# Side chains at the interface between a nanobody and a dehydratase

An arginine projects from a helix of beta-hydroxyacyl-ACP dehydratase from Betaproteobacteria, offering a positive charge beside a hydrophobic patch and an exposed strand edge. This was the site for the nanobody binder followed here. All structures and binding effects described are computed predictions, not laboratory observations.

Target sequence: MTRISFTFEADHPAFAGHFPGRPIVPGVQLLDRVEKIAEFECGPCELKVAKFLSPAGPGELLDLEYSVEDGLLSFEIRCGDRRIATGRFSSRTS

Starting nanobody: EVQLVESGGGLVEAGGSLRLSCVASGLTVSSYDMAWFRQVPGQEREFVSHIEGFYGVKYYADSVKGRFTISRDNAKNAMYLQMNELKPDDTAVYYCAAGKVPTPRLLRPESYDFWGQGTQVTVSS

Modelled complex:
């Protein structure tokens, strides 16, 4: 189980267009970073499931936890008690 | 030539605060991924915090989250580490580092190209 915390600041380019007056971190910004970790840990991989449970906003401290077993990376992103996203990537045999 | 110069270390009582500075020359802090690492004698360098160059996403080790804040000031070409609620276990030499560092390798000291000489932080109980 690996843990790292991260924060998107309000001036991050991803908040433009997402949405005026209600900035949220786009789900793709979260998944893109986890996917790069999965490729590093497991080699080429594919997203098996992703659930976006609540939005993450600028300045919020996000906690990523992940584990790798048998070519499967499972992850959860939380902000305190609030679950932001969960999912799994699996190693692709090609 | 790239130079990174740390300052702001010192002796502080547990529960206190310090702010470290890293002033860069030869590179633009907003164009490089930058990080703080710390080292206790006889141990490997430990990741503390990282800020992405272009997007500015900030990352923290679990041991410092909620207590430490990384930031930068592009006008001064500097990076900072605000350290609050300091503990004796935070005692170390703190180094600033810079490089073009992919996200999966941000925890790895060998992924950074440029390093400062370090500044000592000592937290007394």
């Amino acid at each position: 189980m690996t843990r790292i915390s991260f924060t998107f600041e309000a001036d991050h380019p991803a908040f433009a267009g997402h949405f005026p007056g209600r900035p949220i971190v786009p789900g793709v910004q979260l998944l893109d970073r986890v996917e790069k970790i999965a490729e590093f840990e497991c080699g080429p991989c594919e997203l098996k499931v992703a659930k976006f449970l609540s939005p993450a906003g600028p300045g919020e401290l996000l906690d990523l936890e992940y584990s790798v077993e048998d070519g499967l990376l499972s992850f959860e992103i939380r902000c305190g008690d609030r679950r932001i996203a969960t999912g799994r990537f699996s190693s692709r045999t090609s | 030539e790239v130079q990174l110069v740390e300052s702001g270390g010192g002796l502080v009582e547990a529960g206190g605060s310090l702010r470290l500075s890293c002033v860069a020359s030869g590179l633009t802090v907003s164009s490089y991924d930058m990080a703080w690492f710390r080292q206790v004698p006889g141990q490997e360098r430990e990741f503390v915090s990282h800020i992405e160059g272009f997007y500015g996403v900030k990352y923290y080790a679990d041991s410092v989250k909620g207590r430490f804040t990384i930031s930068r000031d592009n006008a001064k070409n500097a990076m900072y580490l605000q350290m609050n609620e300091l503990k004796p276990d935070d005692t170390a030499v703190y180094y600033c580092a810079a490089g073009k560092v992919p996200t999966p390798r941000l925890l790895r000291p060998e992924s950074y190209d440029f390093w400062g000489q370090g500044t000592q932080v000592t937290v007394s109980s």

Numbering runs sequentially along each chain, without an antibody scheme. Mutations were always in the binder, and each variant was built from and compared with the running best, initially the starting nanobody.

## CDR2 at the arginine and strand edge

E52→Q + Y55→T + Y59→F was predicted to impair binding severely. Binder E52 had formed a salt bridge with the target's arginine, R33, and Y59 had hydrogen-bonded to it, while Y55 lay against target H12 and P13. The variant could not be placed reliably. Removing both the charge and the hydroxyl facing R33 may explain this.

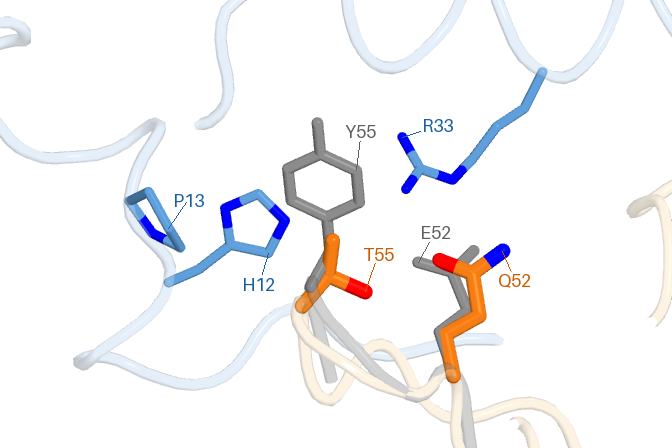
Y55→T and E52→Q overlaid on the earlier pose near target H12, P13 and R33, with old side chains gray, new ones orange and target residues blue. Throughout, dashed lines are the polar contacts of just the one model drawn; the text goes by what most predictions agree on, which may be fewer bonds.

E52→Y + V57→S was also expected to be a much weaker binder, with no dependable pose. It removed the acid facing R33 and put a small polar group where valine had touched target F6 and F8. Either change could have been responsible.

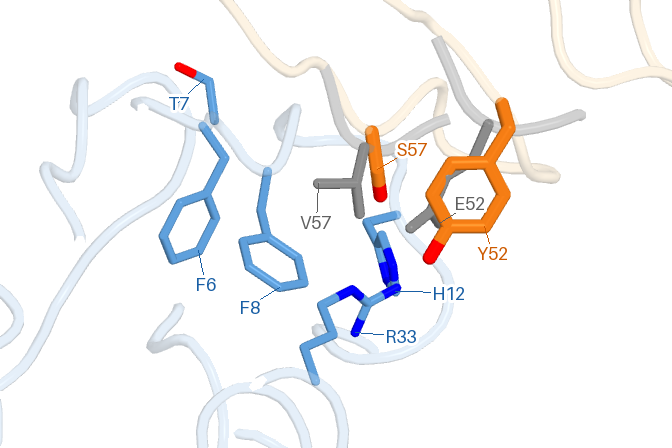
V57→S and E52→Y overlaid on the earlier pose near target F6, F8 and R33.

K58→M left predicted binding about the same and was not kept. Methionine lost lysine's salt bridge to target E9 but still touched E9, lay against target T7 and preserved the backbone hydrogen bond to T7. The charge therefore seemed dispensable.

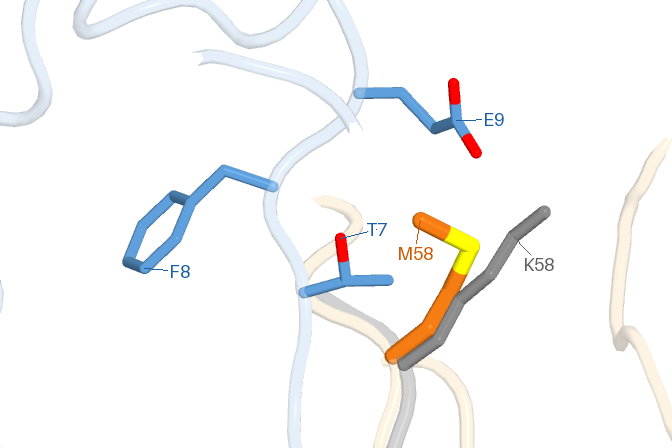
K58→M beside target T7, F8 and E9.

## CDR2 and CDR3 around the hydrophobic patch

For Y59→F + L107→F, the prediction was a large loss of binding. Y59 had rested against target I4 and F6, and phenylalanine kept its ring without the hydroxyl that reached R33. CDR3's L107 had only grazed I4. With no reliable pose, the lost hydroxyl and the added bulk both remained suspects.

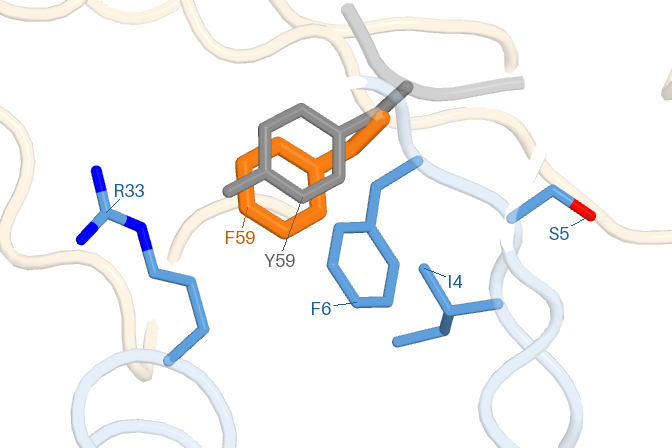
Y59→F near target I4, F6 and R33.

F54→Y + K58→T + P104→F was expected to bind far more weakly and gave no trustworthy complex. F54 had made no lasting contact, and K58 had tolerated methionine. P104, however, had nestled against target K36, I37 and F40, where a large ring might not fit, though that mutation was not tested alone.

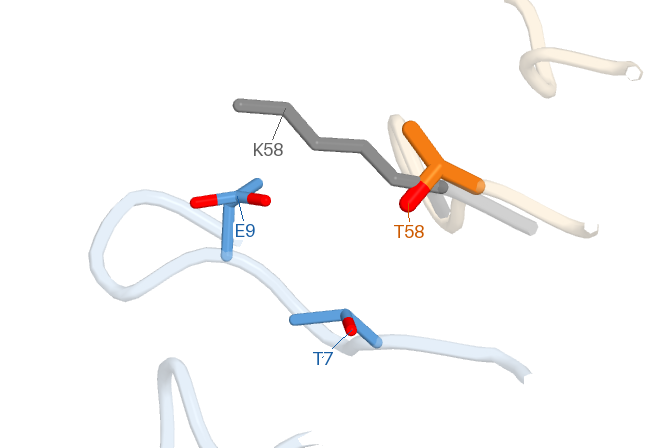
K58→T beside target T7 and E9.

L107→Y alone was predicted to impair binding sharply, leaving the pose uncertain. Leucine's slight contact with I4 hardly explains so large an effect. Tyrosine may have crowded the interface or disturbed the shape of CDR3.

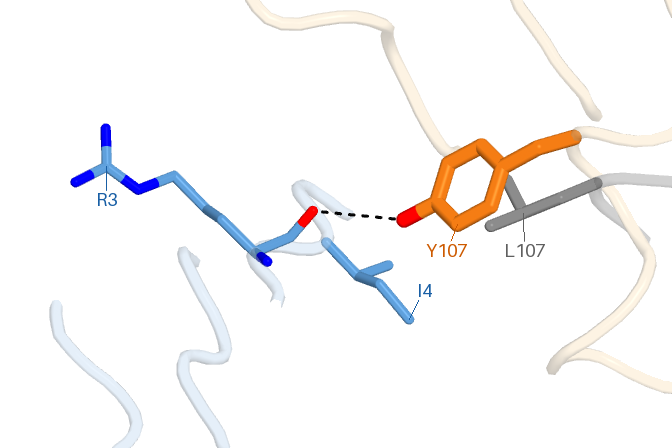
L107→Y near target R3 and I4.

With Y59→D, a much weaker binder was again expected, and no convincing pose emerged. Although aspartate could in principle pair with R33, it is short and lacks the ring that covered I4 and F6. A nearby positive charge was apparently not enough to make an acid suitable.

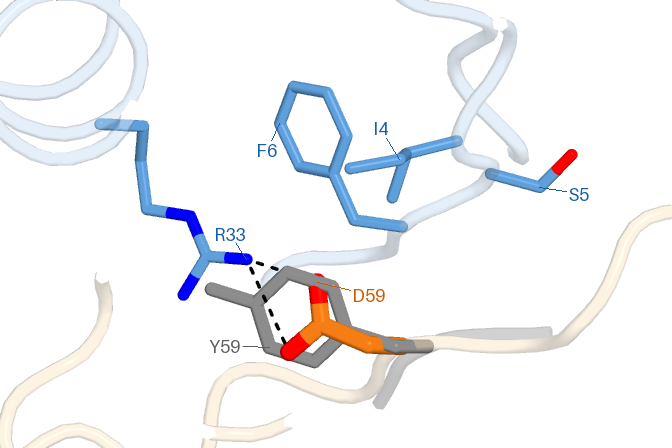
Y59→D near target I4, F6 and R33.

L106→F was predicted to improve binding greatly and became the running best. Like leucine, phenylalanine lay against I4, perhaps covering it more fully with its broad face. CDR3 also seemed to settle differently: binder T103 gained contact with K36 and I37, while P104 lost contact with K36.

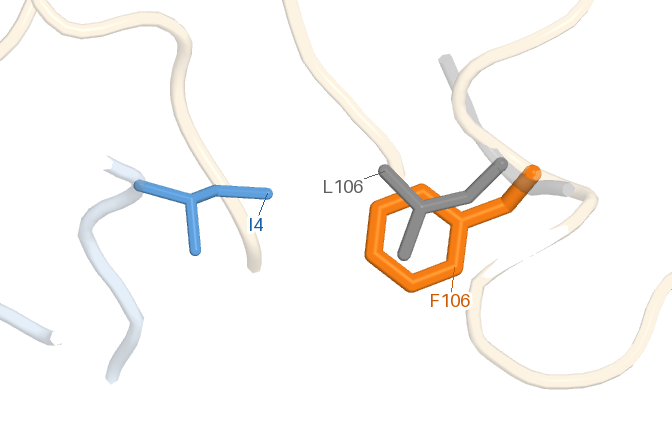
L106→F against target I4.

V57→P + R105→Y + L107→Y was expected to weaken binding drastically and could not be positioned with confidence. Proline constrained the backbone beside F6 and F8, and tyrosine replaced an arginine that had touched F40. L107→Y had already been damaging alone, so little could be learned about the other two.

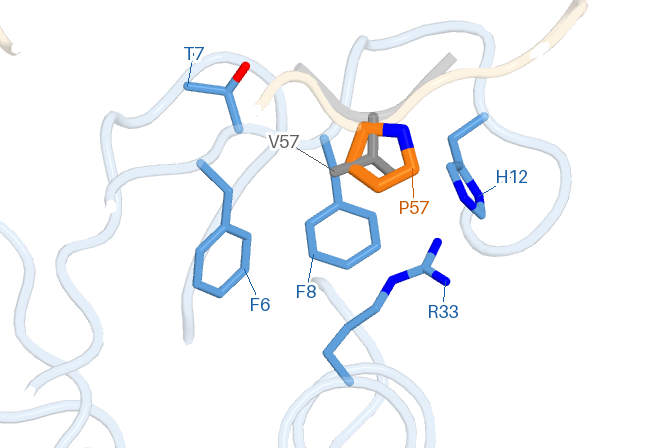
V57→P near target F6, F8 and R33.

## Contacts with the target's helices and loops

Y55→T + V57→E made little difference to predicted binding and was set aside. Threonine still touched H12 and P13. Glutamate gave up F6, stayed against F8, hydrogen-bonded to H12 and formed a salt bridge with R33. Meanwhile E52 and Y59 lost their bonds to R33, and T103 lost I37. The new acid seemed to exchange the arginine's partners for no net benefit.

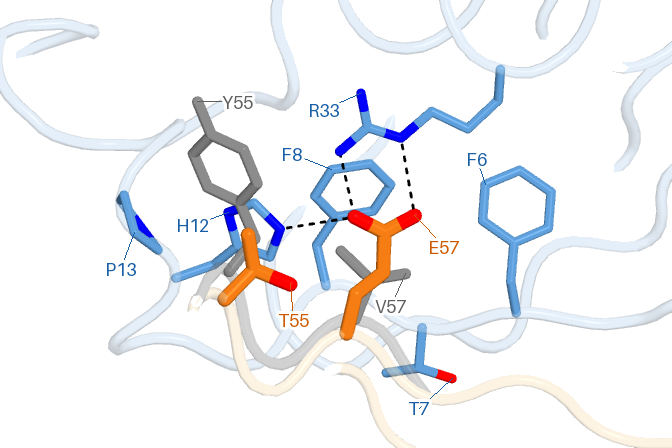
V57→E and Y55→T near target F8, H12, P13 and R33.

A steep fall in binding was predicted for E52→I + L107→P + R108→K, whose pose was unresolved. Isoleucine could not pair with R33, proline may have distorted CDR3, and lysine replaced an arginine that had touched F40. Their effects could not be separated.

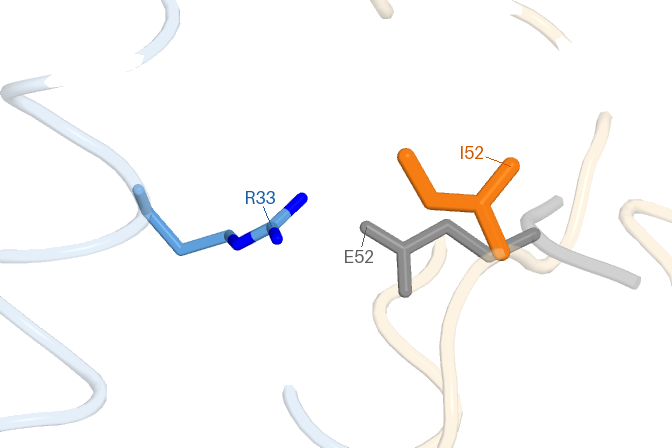
E52→I near target R33.

F54→Y + L107→I + R108→K was expected to be a far weaker binder. Y54 reached P13 and P104 regained K36, but neither I107 nor K108 held a steady target contact. Y59 also lost I4, and T103 lost I37. These chemically conservative changes appeared, together, to loosen the hydrophobic contacts.

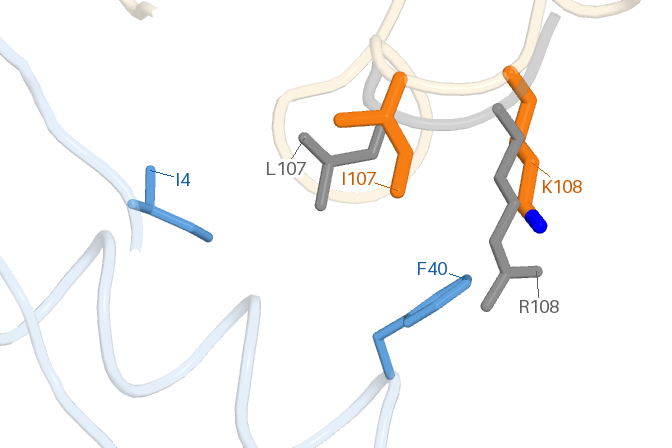
R108→K and L107→I near target F40 and I4.

F106→V was predicted to impair binding heavily. Valine scarcely reached I4, T103 lost K36 and I37, and P104 returned to K36. This reversed the shift seen with L106→F, suggesting that a large side chain here helped seat the loop.

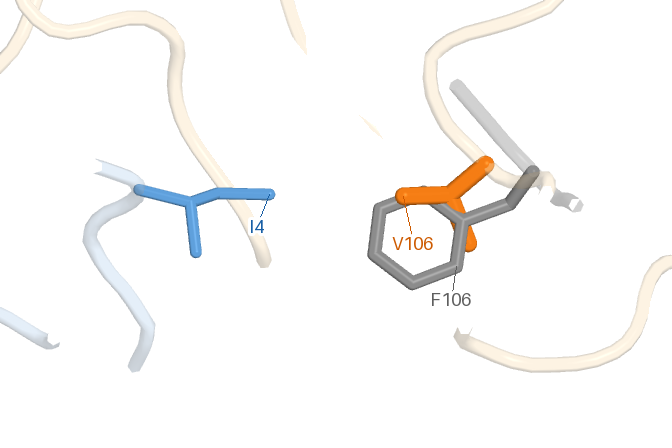
F106→V beside target I4.

Y59→M + F106→D was likewise expected to bind much more weakly, and its placement was unreliable. Both aromatic rings beside I4 were removed, along with the hydroxyl bonded to R33. Putting a charge against that hydrophobic surface probably added to the cost.

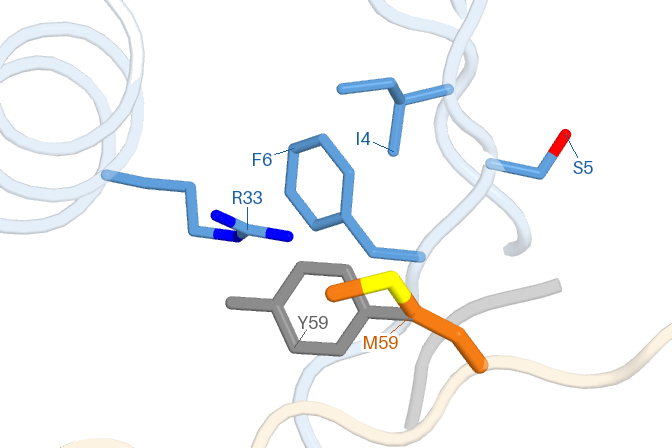
Y59→M near target I4, F6 and R33.

G53→P + Y55→N was predicted to improve binding and became the running best. Asparagine touched target D11 instead of H12 and P13, and framework Y60 lost contact with target L61. Proline, like glycine, made no steady contact but may have stiffened CDR2. The contacts did not clearly explain the gain, and neither mutation was tested alone.

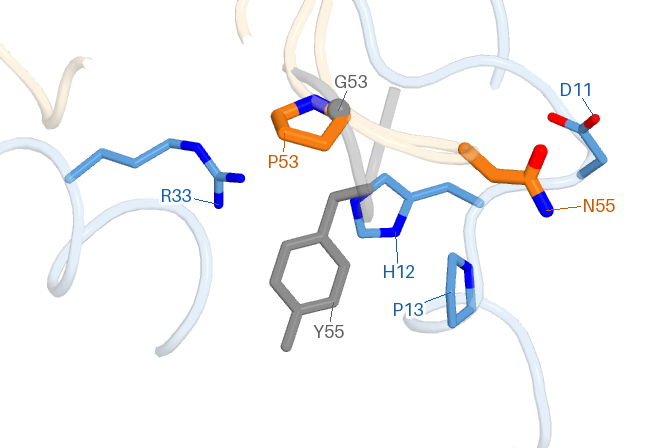
Y55→N and G53→P near target D11, H12, P13 and R33.

## CDR3 across the arginine's helix

For E52→D + T103→W, predicted binding was essentially unchanged, so the pair was dropped. Threonine had touched only K36, whereas tryptophan spanned I4, R33, K36 and I37 and hydrogen-bonded to the R33 backbone. P104 regained K36. However, the shorter aspartate lost the salt bridge to R33, V57 lost a contact with that arginine, and F106 lost I4. Gains and losses may have cancelled.

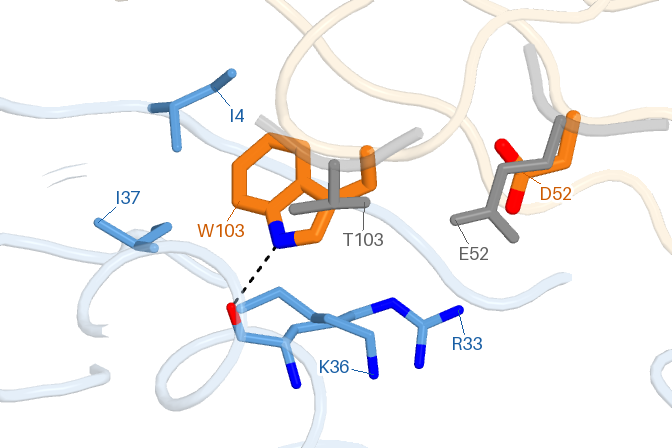
T103→W and E52→D near target I4, R33, K36 and I37.

V101→I + T103→W + R108→Y was expected to be a stronger binder and took over as the running best. Tryptophan made the same broad contacts, with P104 again gaining K36 and F106 losing I4, but this time E52 kept its salt bridge. Y108 rested against F40, which R108 by then only brushed, while position 101 remained without steady contact. Fuller coverage of the helix plausibly helped, though no single mutation could be credited.

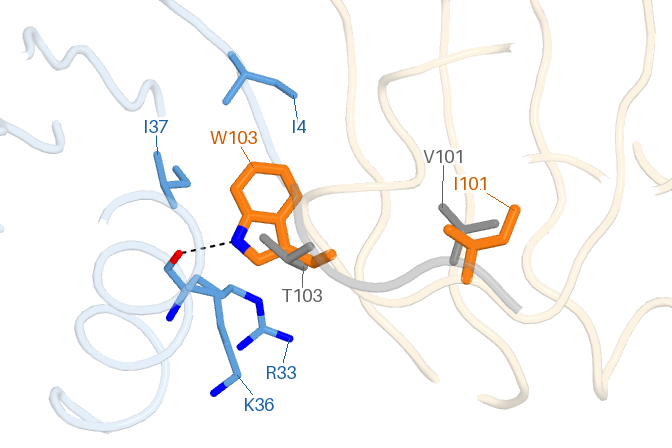
T103→W and V101→I near target I4, R33, K36 and I37.

V57→I + P104→L + Y108→I was predicted to impair binding greatly and yielded no credible pose. It added bulk beside F6 and F8, replaced the rigid proline against the helix and removed the ring beside F40. Staying hydrophobic was not enough, perhaps because shape mattered too.

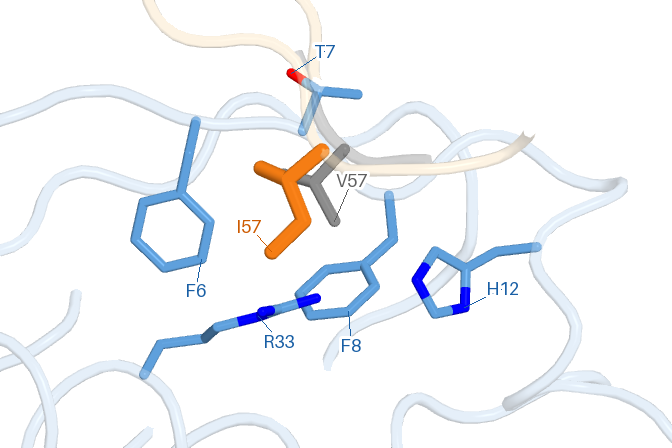
V57→I near target F6, F8 and R33.

## What the site asks of a binder

The best design overall carried G53→P + Y55→N + V101→I + T103→W + L106→F + R108→Y. It had a confidently modelled interface and was expected to be a much stronger binder than the starting nanobody.

Final nanobody: EVQLVESGGGLVEAGGSLRLSCVASGLTVSSYDMAWFRQVPGQEREFVSHIEPFNGVKYYADSVKGRFTISRDNAKNAMYLQMNELKPDDTAVYYCAAGKIPWPRFLYPESYDFWGQGTQVTVSS

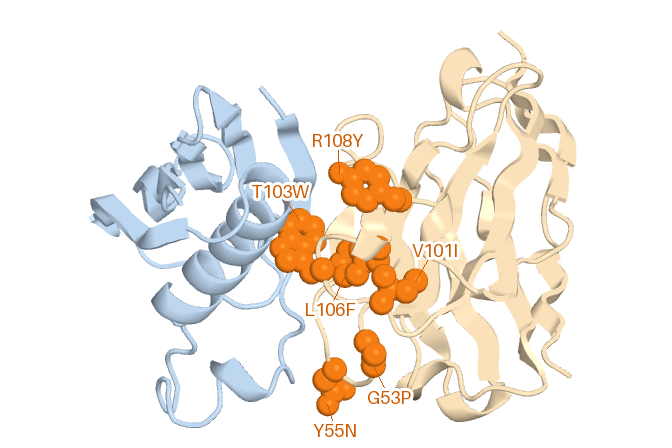
The final complex, with the target pale blue, the binder pale orange and side chains that differ from the start shown as orange spheres.

The predictions favor an acid long enough to reach target R33, as binder E52 did, and a tyrosine at 59 that bonds to R33 while covering I4 and F6. Binder K58 and Y60 held the strand edge through backbone hydrogen bonds to T7 and S5, with no apparent need for charge at 58. Nearby, binder V57 covered F6 and F8, and framework K65 paired with target D63. A small polar residue at 55 was favored in combination with proline at 53.

In CDR3, the predictions favor tryptophan at 103, proline at 104 and tyrosine at 108, taken together, against the helix bearing K36, I37 and F40. Phenylalanine at 106 gave the clearest single predicted gain, although its contact with I4 disappeared once W103 was present. The predictions argue against aspartate at 59, a small side chain at 106 and tyrosine at 107. Every variant that replaced P104 or L107, or removed the charge at 52, also fared poorly, but mostly with other mutations sharing the possible blame.